A tyrosine on one helix of the target, an SMI1/KNR4 family protein from Bacillaceae, offers its aromatic ring to a site that also includes a loop phenylalanine and several acidic residues. Facing it is a helical minibinder of 82 residues. Every structure and binding outcome described here is computed rather than measured.

Target sequence: MSIFDNLNEIYTLEATDRSATDEEIKQLQEFSPVSLPLDYIGLLQESTDVEITVENGKLIRIWGISGMNGVIELNDAYEVQKNISNSLVIGDDSGDMALMLLNGNEGFGLYITGFGDLDPETAIKIAPTLNDFLIDKVGVENFLW

Starting binder: SSEEKVEQIEELIEQLDGENVEELIEEIEEVVEEAVEVAGNDDEELKEEIKKRARSAAPKAAGRNKDVGPQIFKLIKEILEQ

Modelled complex:
Amino acid sequence: MSIFDNLNEIYTLEATDRSATDEEIKQLQEFSPVSLPLDYIGLLQESTDVEITVENGKLIRIWGISGMNGVIELNDAYEVQKNISNSLVIGDDSGDMALMLLNGNEGFGLYITGFGDLDPETAIKIAPTLNDFLIDKVGVENFLW
Amino acid sequence: SSEEKVEQIEELIEQLDGENVEELIEEIEEVVEEAVEVAGNDDEELKEEIKKRARSAAPKAAGRNKDVGPQIFKLIKEILEQ
Repeated sequence: MSIFDNLNEIYTLEATDRSATDEEIKQLQEFSPVSLPLDYIGLLQESTDVEITVENGKLIRIWGISGMNGVIELNDAYEVQKNISNSLVIGDDSGDMALMLLNGNEGFGLYITGFGDLDPETAIKIAPTLNDFLIDKVGVENFLW
Repeated sequence: SSEEKVEQIEELIEQLDGENVEELIEEIEEVVEEAVEVAGNDDEELKEEIKKRARSAAPKAAGRNKDVGPQIFKLIKEILEQ
């Protein structure tokens, strides 16, 4: 099921880029300390560098897969795994909140946590999957204030 | 003081979404170097606080200028690790 064909109406797709290659996805799978969910892989196979606005204007970014602003490079740059070893940040809210794949206090899922204090104990689970978040708007209230 | 320098670093990074990016980067470099010089290169608590503040500020700067946030964070880390 394509997130892009089924994106909840509360969101507007603002930007996309090329599809990730199989090699790029393999490299990300090898980098990531967490298993990549199939819907995240599917998103990357359709488009990278995705930007979405919520109806209140809040910009959410799902990071691309290669280059200086790719997910591997940004996780290394921000020292994400040094702060939370079994995690992967896959995007941000264009503010100070990271969107993180994490096996946290409420199990594996999509969490938000502050870039300034990457801490699994303060991370908030917003959705079990990216599909839940983007198709069914599970957890969107964390971005509507 | 070291606290004033940390606040100045955060404020400068937040300004990187505008004009004069090159001048702001140079100023950030100078303030980081001054903070380490004043506190001492072995003050690991200060260095971690600088990184926390920079990491919080850098994604905001990247909202308008996608390449700048990660680059300034890498630069700050290099200075701190000397």

The tyrosine is target Y78, and the binder meets the site mainly with helices 3 and 4. Each candidate changes the best binder so far, called the parent sequence, and is compared with it.

Problem: Is predicted binding better after R55Q and G63F, or not?

Solution: It is far worse. In helix 3, binder R55 lies against target Y78, F115 and L118 and hydrogen-bonds to the backbones of the first two, while binder G63 only grazes target R61. The candidate cannot be placed reliably on the target, and this pair alone cannot separate the two effects.

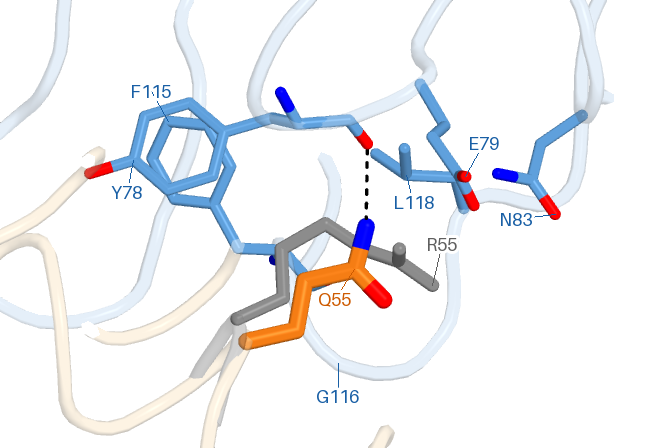
R55Q near target Y78, F115 and L118, with the old side chain gray, the new one orange and target residues blue. These views use one predicted model apiece and draw its polar contacts as dashes; the text goes by what most predictions agree on, which may be fewer bonds.

Problem: Is the S56L version a better binder than the parent sequence?

Solution: No, it is predicted to be poorer. Binder S56, in helix 3, skims target loop residues G95, D96, F115 and G116. With leucine, no convincing complex emerges, perhaps because the space is too tight or too polar.

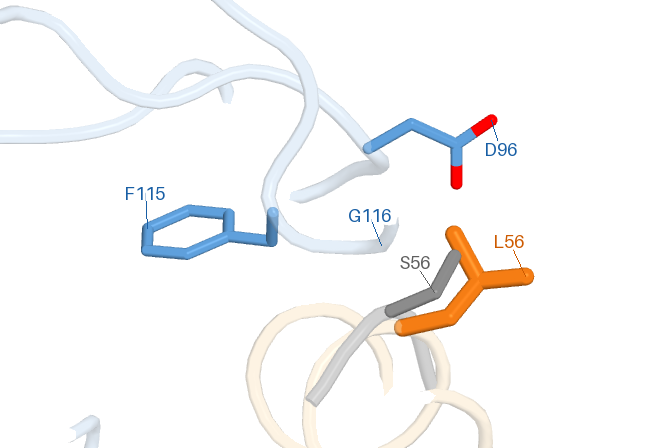
S56L beside target D96, F115 and G116.

Problem: Would ordering R55V give me a better binder than I have now?

Solution: No, expect a far worse one, with no dependable binding position. Short, branched valine probably lacks the reach of arginine, and its side chain cannot hydrogen-bond to the target backbone.

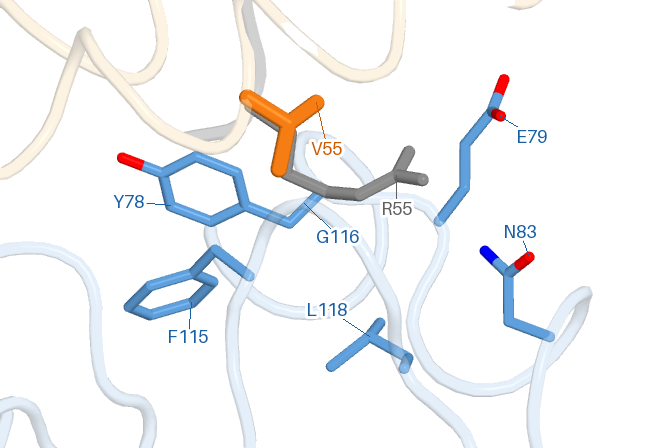
R55V with target Y78, F115 and L118.

Problem: Is binding better after R55L, or not?

Solution: It is predicted to be far worse, and the binder's placement is uncertain. Leucine offers more hydrocarbon than valine, but that apparently cannot replace arginine's length and polar tip.

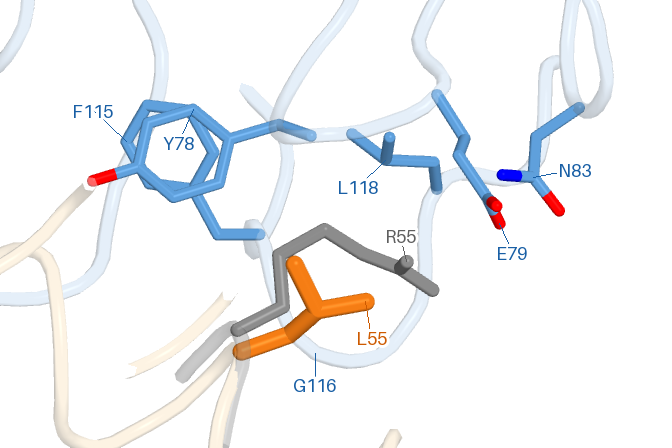
R55L with target Y78, F115 and L118.

Problem: Does the candidate with A58S and K77F outdo the parent sequence?

Solution: No, it is modelled as much poorer. Binder A58 in helix 3 rests on target Y78, and binder K77 in helix 4 forms a salt bridge with target E79. Serine adds polarity and phenylalanine removes a charge. Either could hurt, but there is no trustworthy complex to inspect.

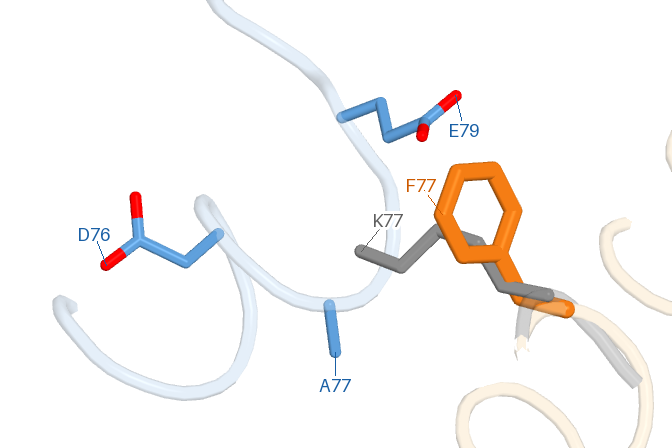
K77F near target D76, A77 and E79.

Problem: Would A58P with K66M give me a better binder?

Solution: No, the prediction is a worse one, without a clear docking arrangement. Binder K66, in a loop, only brushes target E51 and N69. Proline may distort helix 3 where it meets target Y78, although its effect is not isolated.

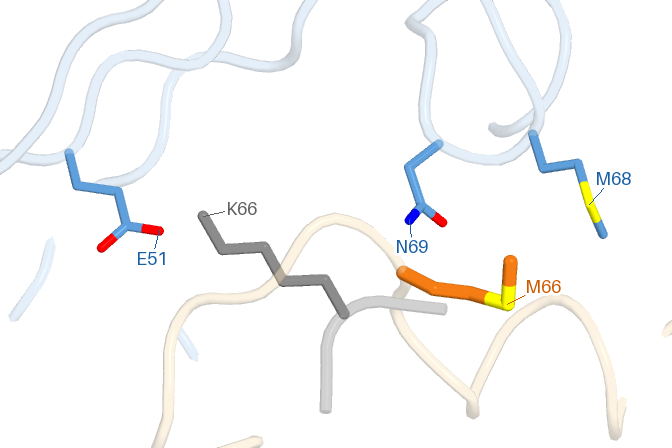
K66M near target E51, M68 and N69.

Problem: Is predicted binding better after K52F and F73W?

Solution: It is far worse. Binder K52 in helix 3 touches target G116, and binder F73 in helix 4 sits against target A77 and Y78. Either new ring might crowd the interface, but the modelled complex is too uncertain to tell.

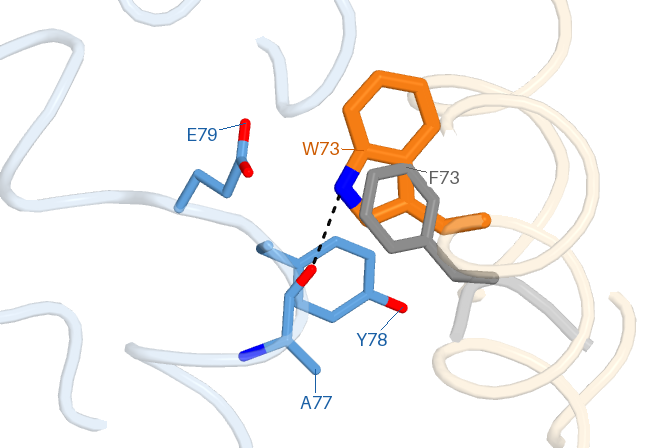
F73W beside target A77, Y78 and E79.

Problem: Is the K51R version a better binder than the parent sequence?

Solution: No, it is expected to be poorer. Binder K51, in helix 3, pairs with the negative charge of target E79. Arginine keeps the positive charge yet yields no reliable complex, so side-chain shape may matter too.

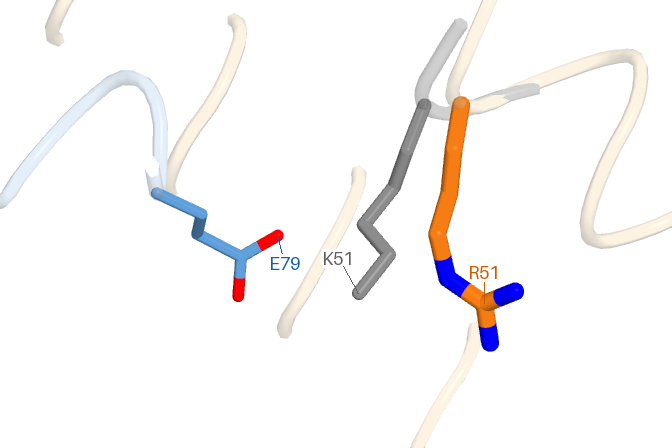
K51R with target E79.

Problem: Would ordering Q71W with F73V give me a better binder?

Solution: No, a worse one is predicted. In helix 4, binder Q71 leans on target M68, while binder F73 covers target A77 and Y78. Tryptophan may be too bulky or valine too small, and the candidate's doubtful placement leaves both possibilities open.

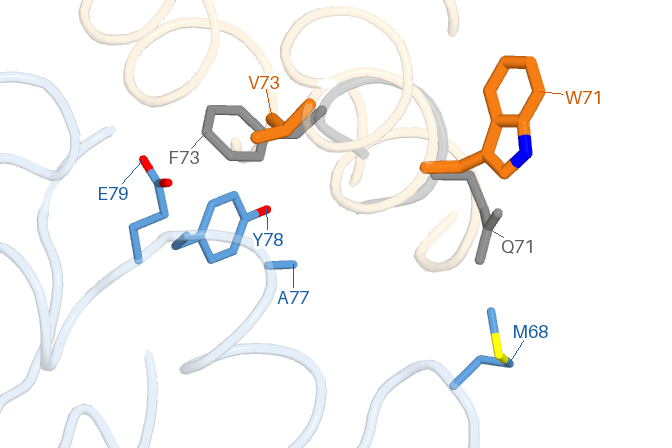
F73V and Q71W near target M68, A77 and Y78.

Problem: Is predicted binding better after P59A, or not?

Solution: Better, yes. Binder P59, in helix 3, touches target F115 and makes a backbone hydrogen bond to target R61. Alanine loses that bond but rests on both target F115 and D96, and binder S56 gains a hydrogen bond to the same aspartate. Removing proline may let the helix settle against these loops. Binder A58 no longer rests on target Y78, and binder K74 loses its salt bridge to target E73. P59A joins the parent sequence.

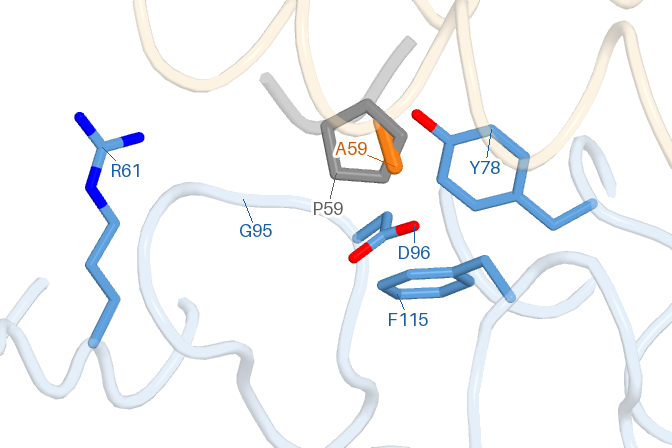
P59A among target R61, D96 and F115.

Problem: Does the candidate with R55S and D67S outdo this new parent sequence?

Solution: No, it is predicted to be far poorer, with no credible fit. Binder D67, in a loop, now hardly reaches target N69. Given the earlier single changes, losing arginine is the likelier cause.

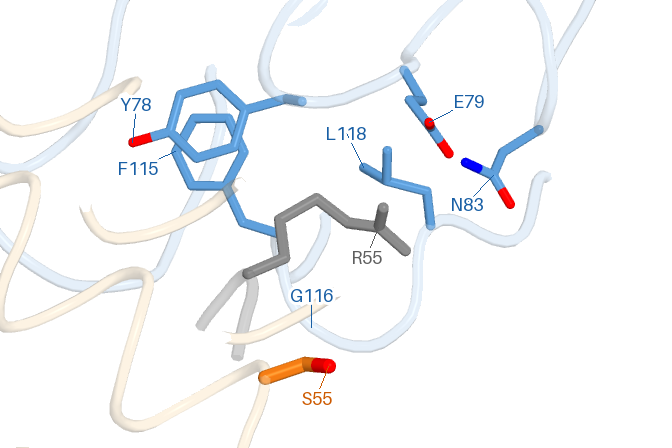
R55S with target Y78, F115 and L118.

Problem: Would R55Q on its own give me a better binder?

Solution: No, expect a far worse one. Glutamine still touches target Y78 and F115 and bonds to the tyrosine's backbone, but it loses the hydrogen bond to target F115 and the contact with target L118. The salt bridge from binder K51 to target E79 also disappears. Gains elsewhere, including a salt bridge from binder K66 to target D49, do not compensate, which suggests that arginine's reach matters.

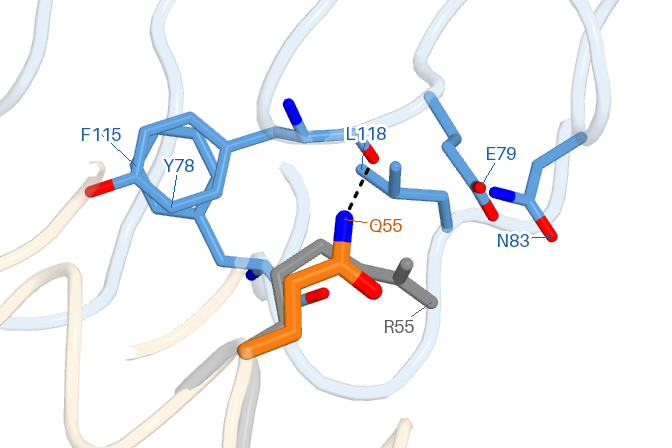
R55Q beside target Y78, F115 and L118.

Problem: Is predicted binding better after L46K and A62M?

Solution: Yes, far better. Both changes lie in helix 3, where position 46 makes no lasting target contact before or after. Binder A62 only grazes target R61 and Y78, whereas methionine nestles against target W63, L74 and Y78, and its backbone hydrogen-bonds to target R61. Binder A58 also returns to target Y78, adding a backbone hydrogen bond, and binder E81 is no longer close to the like-charged target E79. A flexible side chain filling a hydrophobic patch plausibly explains the gain, but neither change is tested alone. Both enter the parent sequence.

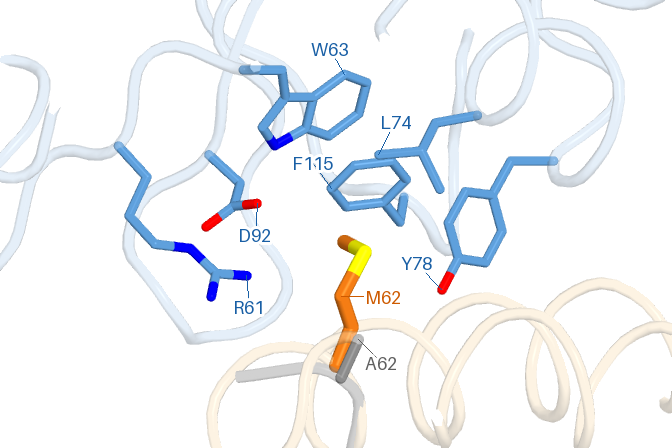
A62M among target R61, W63, L74 and Y78.

Problem: Is the version with R55M and M62Y a better binder than the parent sequence?

Solution: No, it is modelled as far poorer. Binder M55 keeps arginine's packing partners but cannot make its hydrogen bond to the target F115 backbone. Binder Y62 retains only target L74, perhaps because a rigid ring fits the patch poorly. Binder A58 and D67 also lose their hydrogen bonds to the target. Either change could be responsible.

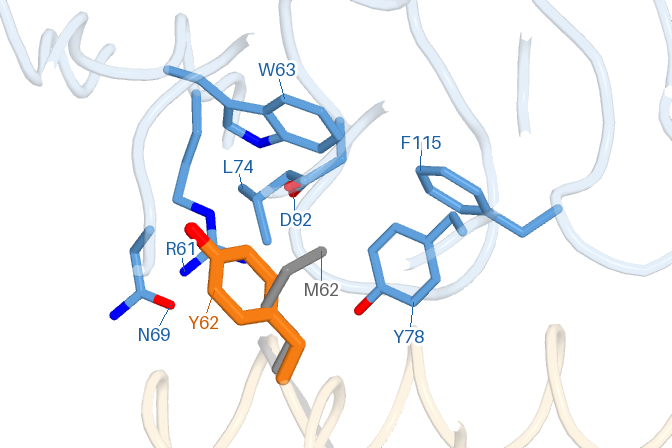
M62Y among target R61, W63, L74 and Y78.

Problem: Would ordering A59S give me a better binder than I have now?

Solution: No, a far worse one is predicted. Serine stays against target F115 but trades packing on target D96 for a hydrogen bond to the target G95 backbone. New salt bridges appear elsewhere, while binder E81 again approaches target E79. Burying a hydroxyl may be costly, but the contacts do not readily explain so large a drop.

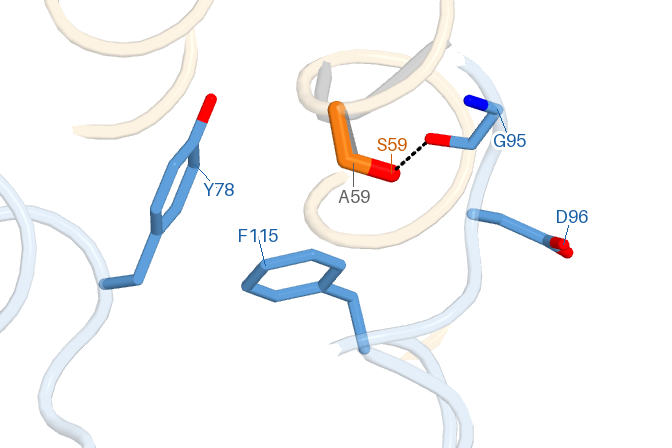
A59S beside target G95, D96 and F115.

Problem: Is predicted binding better after A61S and P70V, or not?

Solution: It is worse. Binder position 61, in helix 3, has no stable target contact either way. In helix 4, binder P70 touches target L74 and Y78, whereas valine touches target A77 and Y78. Losing the leucine contact may matter, or serine may weaken its own helix.

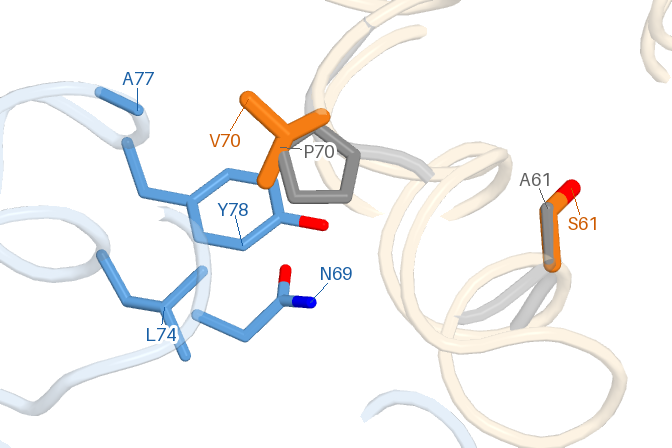
P70V and A61S with target N69, L74, A77 and Y78.

The best design overall carries L46K, P59A and A62M. It is predicted to bind far better than the starting binder, with a confidently modelled interface.

Final binder: SSEEKVEQIEELIEQLDGENVEELIEEIEEVVEEAVEVAGNDDEEKKEEIKKRARSAAAKAMGRNKDVGPQIFKLIKEILEQ

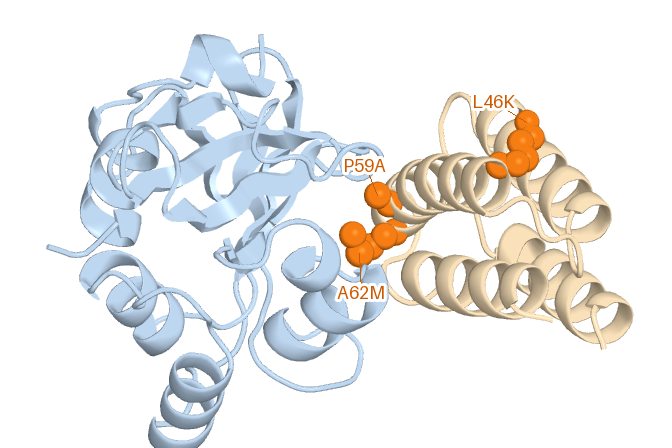
The whole final complex, with the target pale blue, the binder pale orange and the side chains from L46K, P59A and A62M as orange spheres.

For this target, the predictions favor a binder that surrounds target Y78 using helices 3 and 4. Binder position 55 calls for arginine, which lies along target Y78, F115 and L118 while hydrogen-bonding to the backbone. Alanine suits binder position 59, next to target D96 and F115, and a small polar serine suits position 56. At binder position 62, flexible methionine appears well matched to target W63, L74 and Y78. Binder A58, P70 and F73 complete the nonpolar contact around the tyrosine, though they are only varied in pairs with other changes. Binder lysines 51 and 77 answer the charge of target E79.

The predictions argue against replacing binder R55, against proline or serine at 59, against leucine at 56, and against assuming that arginine can stand in for lysine at 51. They also caution that a new hydrogen bond or salt bridge need not mean a better design.